Researcher: What is the target, and where does the binder sit?

Modeller: It is an 8-oxo-dGTP diphosphatase from the Bacteroidota/Chlorobiota group. A 63-residue minibinder lays two helices across a site made of beta strands, a neighbouring helix and a loop near the N-terminus. The structures and outcomes here are a model's predictions, plausible but unconfirmed by measurement.

Researcher: The target sequence is: MKDRSIIAVVVGLLWNEEKKILFCQRPDHKSYPLKWEFPGGKVKAGESSIEALRRELEEELGIISTNESFFYIETTSYSDGRTYRVEYFDVTDWQGALDNREFAQITWVDPTRFDKFDILEGNTTICAMLATLI

The starting binder, our first reference, is: MTEEEKKEKKRKIFEYFEKSRKSFEKTFAIYASQGDDAIEDIIILTIQFIQQLARLLLYFLLL

Backbone model:
């Protein structure tokens, strides 16, 4: 069994002009229901990280991102025994209006107030770091 | 910013350095165990690690 494979994931930190970040609540019918996370998903075979991010943002939020920059990378192990390599990108420009296609709700969050949310465990470090560094 | 707040931010930045280093070492070890098949992944990982360390260092120096 190849237990050393890494699942690549990309995540978008979408910033508005008020310096708030888009936070998204998982729907109640998925694993970790109603936990709060950043939009994104798995990188498919043959995709670059940016290609995957753009695809996920269009699928989930109906936007086409146009300015992405690498911010942070972290490896997270989950209870399923798999290892996830998560790339976080700052996203500051996009085409289209946000259209919540997948989440229970979405909201703009002051990064100093993430602690008011029931954060998905794999995102607790990035949330704490954003709160510290701003 | 008070001296107490500055000291706490410096402590947090050190925590993030440590978490970043541990994450890099774990991921690097997994890729290294895959040999030649993971060389590009190692290069990209290393570049990203350097980028995030530089960002954390800049935040530290600007306090």
């Amino acid at each position: 069994m190849k237990d050393r494979s890494i699942i690549a994931v990309v995540v978008g930190l979408l910033w508005n002009e008020e310096k708030k970040i888009l936070f998204c609540q998982r729907p109640d019918h998925k694993s970790y229901p109603l936990k709060w996370e950043f939009p994104g998903g798995k990188v498919k075979a043959g995709e670059s990280s940016i290609e995957a991010l753009r695809r996920e943002l269009e699928e989930e939020l109906g936007i086409i991102s146009t300015n992405e920059s690498f911010f942070y990378i972290e490896t997270t192990s989950y209870s399923d025994g798999r290892t996830y390599r998560v790339e976080y990108f700052d996203v500051t420009d996009w085409q289209g209006a946000l259209d919540n296609r997948e989440f229970a709700q979405i909201t703009w969050v002051d990064p100093t107030r993430f602690d008011k949310f029931d954060i998905l465990e794999g995102n607790t470090t990035i949330c704490a770091m954003l709160a510290t560094l701003i | 910013m008070t001296e107490e707040e500055k000291k706490e931010k410096k402590r947090k930045i050190f925590e993030y350095f440590e978490k970043s280093r541990k994450s890099f070492e774990k991921t690097f070890a997994i890729y290294a165990s895959q040999g030649d098949d993971a060389i590009e992944d190692i290069i990209i990982l290393t570049i990203q690690f350097i980028q995030q360390l530089a960002r954390l260092l800049l935040y530290f120096l600007l306090l």

What does Q48P do in the binder's second helix?

Modeller: It is expected to hurt. Gln48 rests against target Phe70 and Ile73 and hydrogen-bonds to target Arg85 and Glu87. Proline keeps the packing but loses those bonds. It also lacks the backbone NH that a helix relies on, so helix strain is a likely cause.

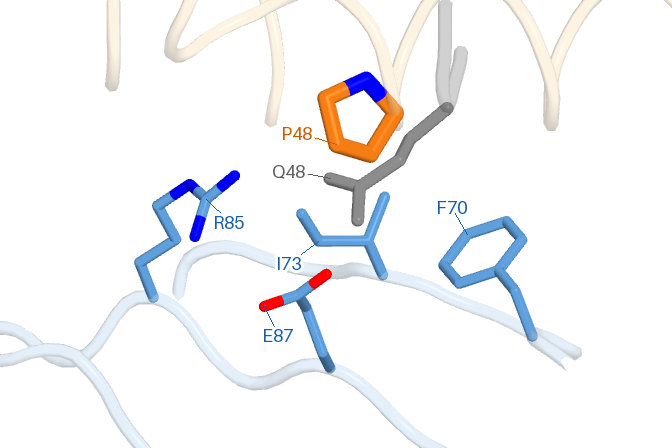
Q48P beside target Phe70, Ile73, Arg85 and Glu87, with the old side chain gray, the new one orange and target residues blue. Each close-up shows one of several predicted models, with close polar atoms joined by dashes; a bond that most other predictions lack is treated as absent in the text.

Researcher: And R55F, further along that helix?

Modeller: Predicted binding is about the same. Arg55 hydrogen-bonds to the backbone of target Phe70 and Phe71 and leans on Phe71. Phenylalanine retains only the packing against Phe71, where aromatic contact may offset the missing bonds. Arg55 stays.

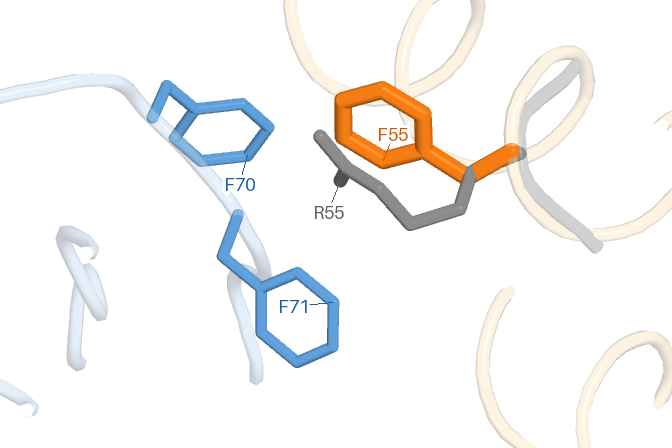
R55F with target Phe70 and Phe71.

Researcher: What about K12M in the first helix?

Modeller: It is expected to make little difference. Lysine and methionine both lie against target Thr132, suggesting that either long side chain can supply this contact, charged or not. The reference is unchanged.

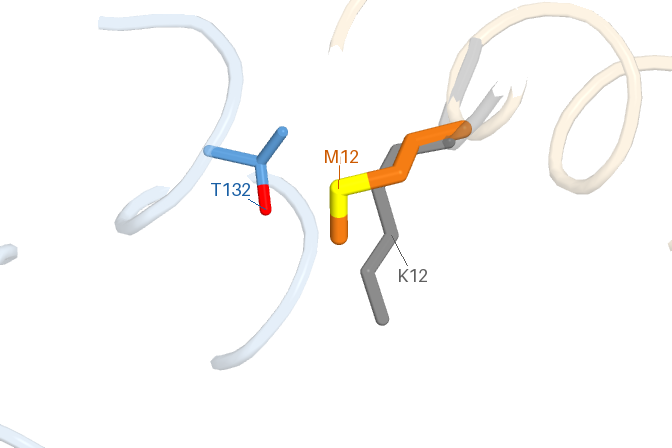
K12M with target Thr132.

Researcher: How does Y31L fare, later in the first helix?

Modeller: This mutant is a poorer predicted binder. Tyr31 touches target Ile6 and Arg85 and hydrogen-bonds to the arginine, whereas leucine reaches only Ile6. Binder Thr27 and Gln34 gain packing against target Thr75 and Arg4 respectively, apparently too little to replace the hold on Arg85.

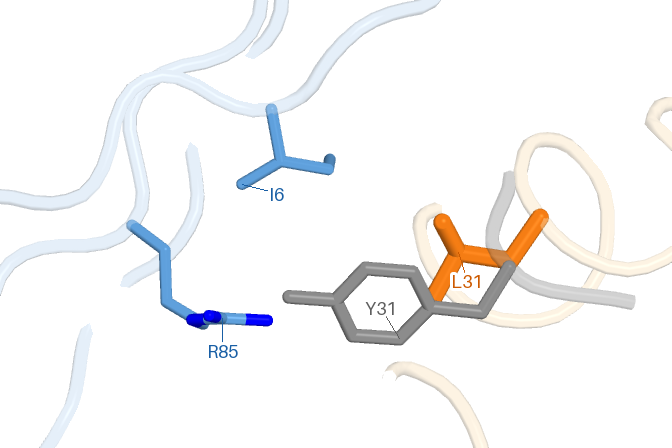
Y31L with target Ile6 and Arg85.

Researcher: And Y31G at the same position?

Modeller: That is also expected to hurt. The model cannot place the mutant reliably, so there are no new contacts to interpret. Glycine removes the side chain that meets target Ile6 and Arg85, and may loosen the helix too. Tyr31 stays.

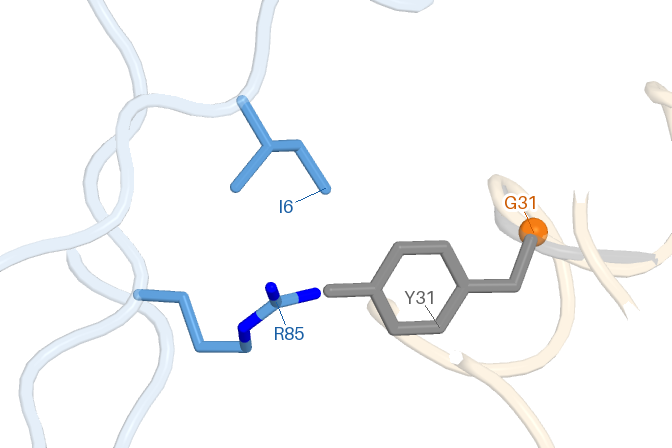
Y31G with target Ile6 and Arg85.

Researcher: What happens with Y16F in the first helix?

Modeller: It is expected to help, and this mutant becomes the reference. Tyr16 packs against target Met129 and Thr132, with hydrogen bonds to Thr132 and the backbone of target Ala128 and Met129. Phenylalanine gives up the bonds and nestles against all three residues. This patch of the target helix seems to prefer a plain hydrophobic ring, perhaps because burying a hydroxyl costs more than its bonds return.

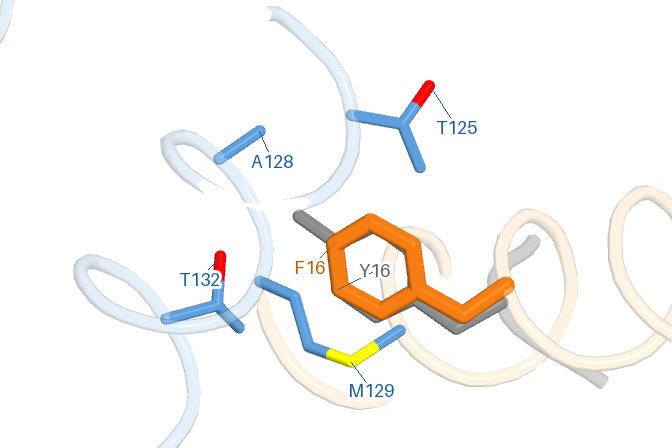
Y16F with target Thr125, Ala128, Met129 and Thr132.

Researcher: With Phe16 in place, what does I30F do?

Modeller: It leaves predicted binding roughly level. In the first helix, Ile30 contacts target Ile6 and Thr83, while phenylalanine lies along the target loop at Arg4, Ser5 and Ile6. Binder Lys26 and Thr27 gain packing, but binder Tyr31 loses target Ile6, and binder Gln48 loses its bond to target Arg85. The gains and losses may cancel, and Ile30 stays.

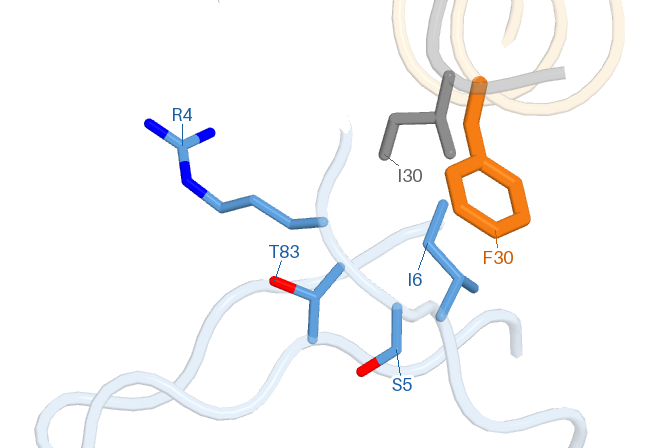
I30F with target Arg4, Ser5, Ile6 and Thr83.

Researcher: What about F49Y in the second helix?

Modeller: It is expected neither to help nor to hurt. Neither ring makes a consistent target contact in this setting, so the added hydroxyl has no evident partner. The mutation is not carried forward.

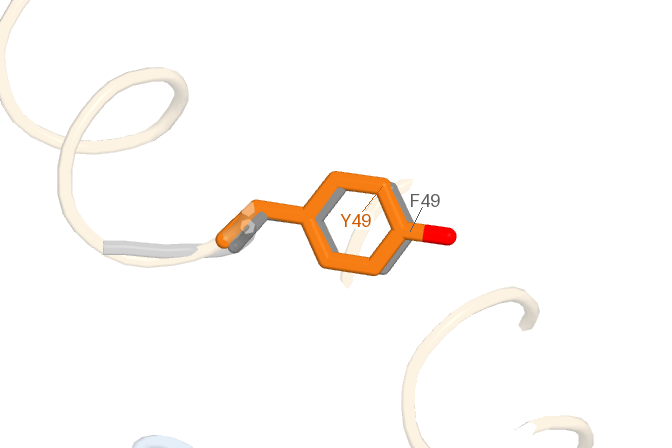
F49Y, with no target residue near enough to draw.

Researcher: How does K26Y+A29W+Q48L+Q52F come out?

Modeller: It is a far poorer predicted binder, with no dependable placement on the target. In the reference's first helix, Lys26 only grazes target Thr75 and Ser77, and Ala29 has no regular partner. In the second, Gln48 bonds to target Arg85 and Glu87, while Gln52 rests on target Tyr72 and bonds to the backbone of target Ile73. Phenylalanine cannot make that backbone bond, which is one possible cause, but the four mutations cannot be judged separately here.

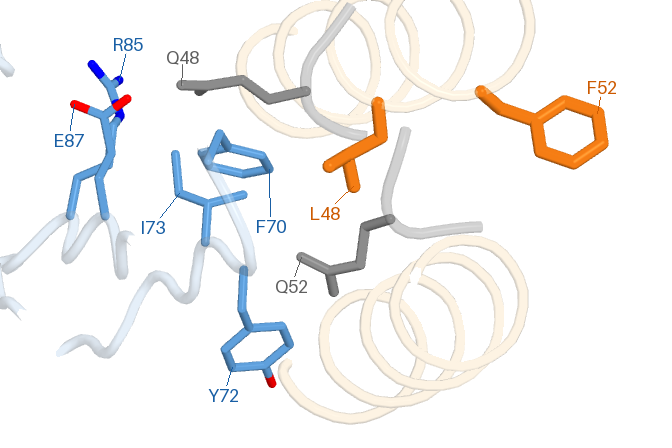
Q48L and Q52F with target Phe70, Tyr72, Ile73, Arg85 and Glu87.

Researcher: And I13F+S33G+Q52G+R55S?

Modeller: That set is expected to hurt greatly, and its bound position is again uncertain. In the reference, Ile13 meets target Leu133, Ser33 brushes target Arg4, and Gln52 and Arg55 bond to the target backbone at Phe70, Phe71 and Ile73. Shortening those two could release the strand, and two new glycines could weaken the helices, though no single mutation can be blamed. The reference still carries only Y16F.

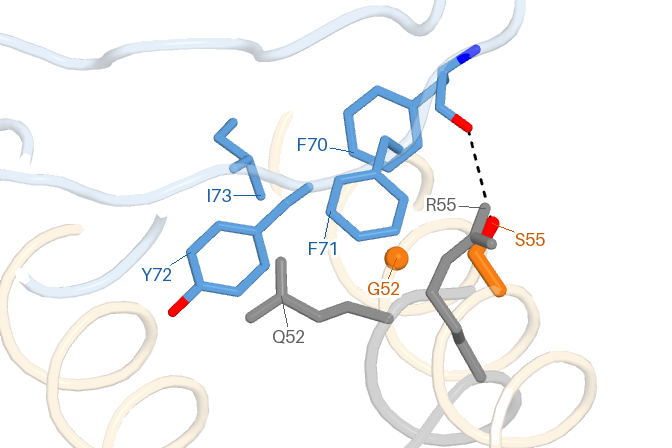
R55S and Q52G with target Phe70, Phe71, Tyr72 and Ile73.

Researcher: What does I44E do in the second helix?

Modeller: The prediction hardly moves. Ile44 just skims target Arg85, and glutamate puts a negative charge near target Glu87. Any repulsion seems tolerable, but the mutation is not kept.

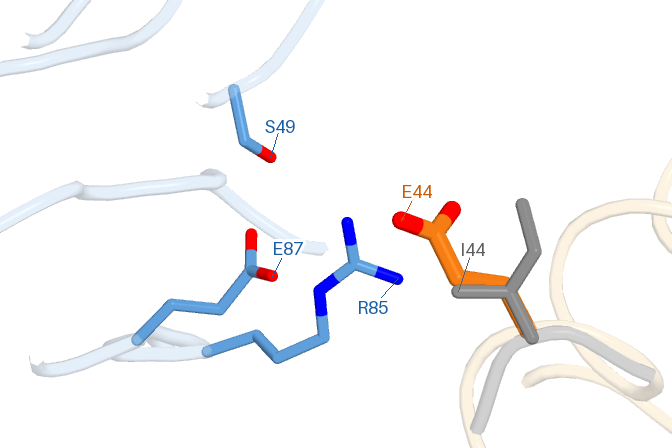
I44E with target Ser49, Arg85 and Glu87.

Researcher: What about Q48L alone?

Modeller: This mutant is a better predicted binder and becomes the reference. Leucine loses glutamine's hydrogen bonds to target Arg85 and Glu87, keeps target Phe70 and Ile73, and packs against Glu87. Binder Thr27 also picks up target Ile6. A helix-friendly nonpolar side chain probably suits the greasy Phe70 and Ile73 surface. Since the bonds are dispensable, proline's trouble here more likely comes from its backbone.

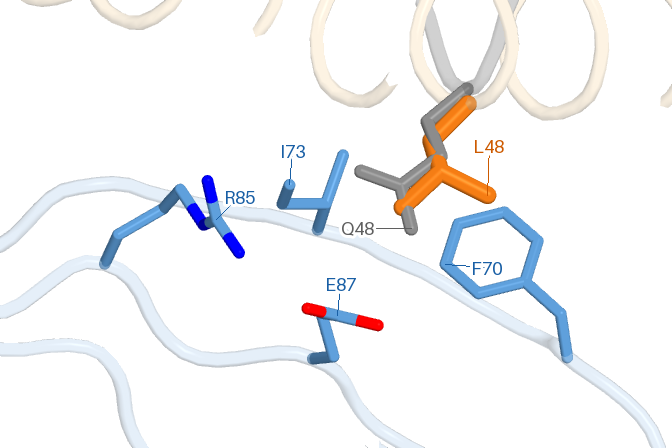
Q48L with target Phe70, Ile73, Arg85 and Glu87.

Researcher: How does Y59P fare, near the binder's C-terminus?

Modeller: It is expected to hurt badly. Tyr59 lies against target Leu133 and hydrogen-bonds to its backbone, whereas proline holds no lasting contact. The binder shifts, and its Thr27 loses target Ile6. Both the missing ring and a disturbed second helix may contribute. Tyr59 stays.

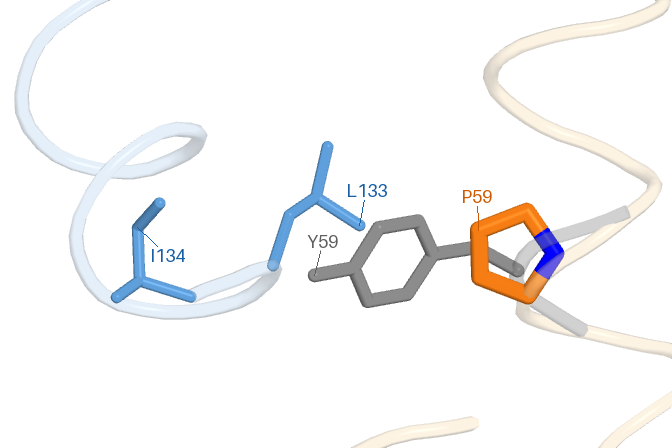
Y59P with target Leu133 and Ile134.

Researcher: What does I44E do now that the binder has Leu48?

Modeller: Once more, little change in binding is expected. Ile44 has no persistent contact in this reference. Glutamate forms a salt bridge with target Arg85 but sits near the like-charged target Glu87, and binder Thr27 loses target Ile6. Attraction and repulsion may balance, and the reference stands.

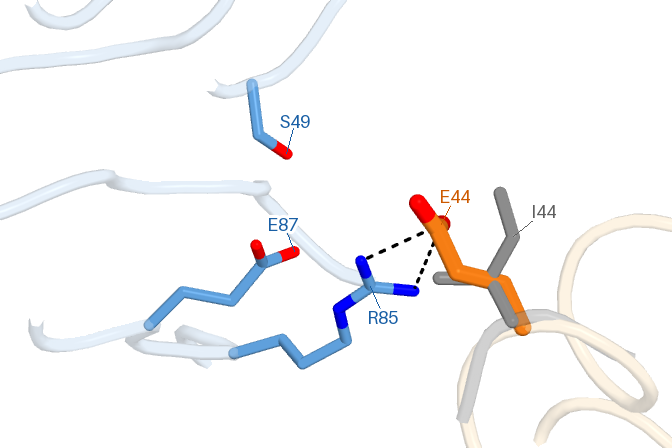
I44E in the Leu48 binder, with target Ser49, Arg85 and Glu87.

Researcher: And the combination K26F+I44E+L45V+F49Y?

Modeller: It is a better predicted binder, and all four mutations enter the reference. Phe26 trades lysine's hydrogen bond to target Ser77 for packing against target Thr75. Glu44 again bridges to target Arg85 near Glu87. Val45 settles against that arginine, where leucine only brushes it and target Ile73. Tyr49 turns a glancing contact with Ile73 into steady packing and bonds to the backbone of Thr75. Meanwhile, binder Thr27 and Gln51 lose target Ile6 and Phe70 respectively.

I44E and F49Y are each neutral alone in earlier references, so the gain may come from the other two mutations or from their working together across the strands.

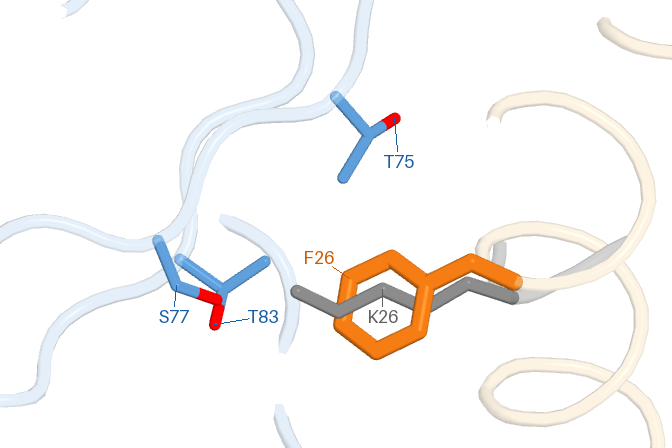
K26F with target Thr75, Ser77 and Thr83.

Researcher: What about E44L+L48F+Y49H+R55V, all in the second helix?

Modeller: Together they are expected to hurt. Leu44 gives up the salt bridge to target Arg85, and His49 loses tyrosine's contacts with target Ile73 and Thr75. Val55 still touches target Phe71 but no longer bonds to its backbone, and binder Gln52 loses its packing against Ile73. Phe48 keeps leucine's partners and adds target Phe89, and binder Gln51 regains target Phe70. The lost polar contacts may outweigh the added packing, though no mutation is isolated. None is kept.

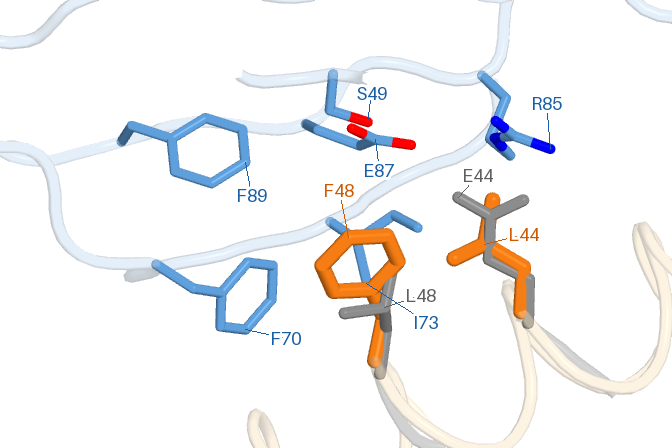
L48F and E44L with target Phe70, Ile73, Arg85, Glu87 and Phe89.

Researcher: How does L56F do in that helix?

Modeller: It is a comparable predicted binder. Leu56 scarcely reaches target Met129, while phenylalanine meets both Met129 and target Tyr72. The contacts do not explain why this brings no gain. Leu56 stays.

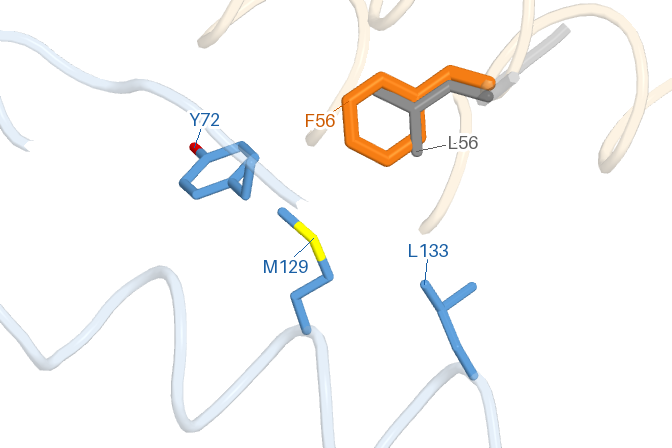
L56F with target Tyr72, Met129 and Leu133.

Researcher: And E15G in the first helix?

Modeller: No real effect is expected. Neither glutamate nor glycine engages the target consistently here, and the helix appears to tolerate the swap. The reference keeps Glu15.

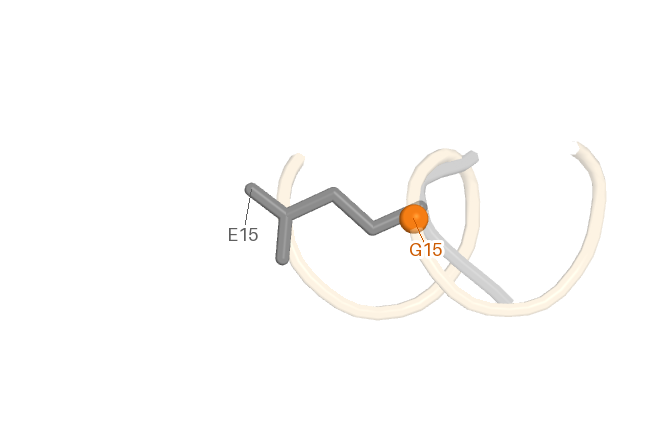
E15G, with no target residue near enough to draw.

Researcher: Which design is best overall?

Modeller: The one carrying Y16F+K26F+I44E+L45V+Q48L+F49Y. It is a far better predicted binder than the start, and its interface is modelled with confidence. Its sequence is: MTEEEKKEKKRKIFEFFEKSRKSFEFTFAIYASQGDDAIEDIIEVTILYIQQLARLLLYFLLL

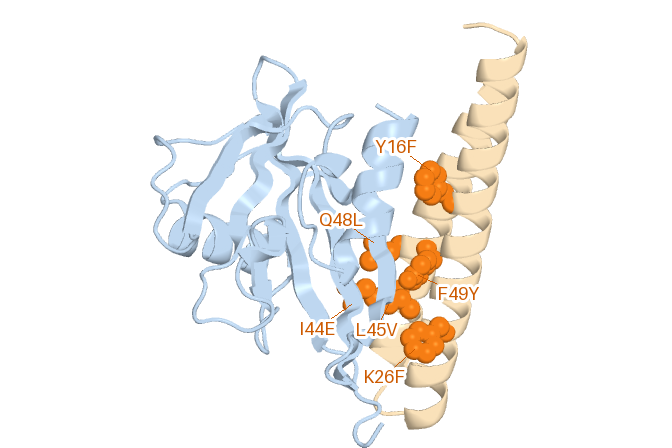
The final complex, with the target pale blue, the binder pale orange and side chains that differ from the start as orange spheres.

Researcher: So what does this target want from a binder?

Modeller: The predictions favor hydrophobic side chains at two patches, each supported by a single mutation. Binder Phe16 covers the target helix around Ala128, Met129 and Thr132, and binder Leu48 covers target Phe70 and Ile73. Both outperform residues that make more hydrogen bonds. Tyrosines are favored at binder position 31, reaching target Ile6 and Arg85, and at 59, against target Leu133.

Along the strands, the favored design bonds to the target backbone, with binder Tyr49, Gln52 and Arg55 reaching Thr75, Ile73 and Phe71 respectively. Binder Phe26 covers target Thr75, and binder Glu44 and Val45 meet target Arg85. Support for these comes from combined mutations, and position 55 also accepts phenylalanine.

The predictions argue against proline at binder positions 48 and 59, against leucine or glycine at 31 and, more tentatively, against removing several bonds to the strand backbone at once. Larger rings at 30 or 56 offer no expected gain.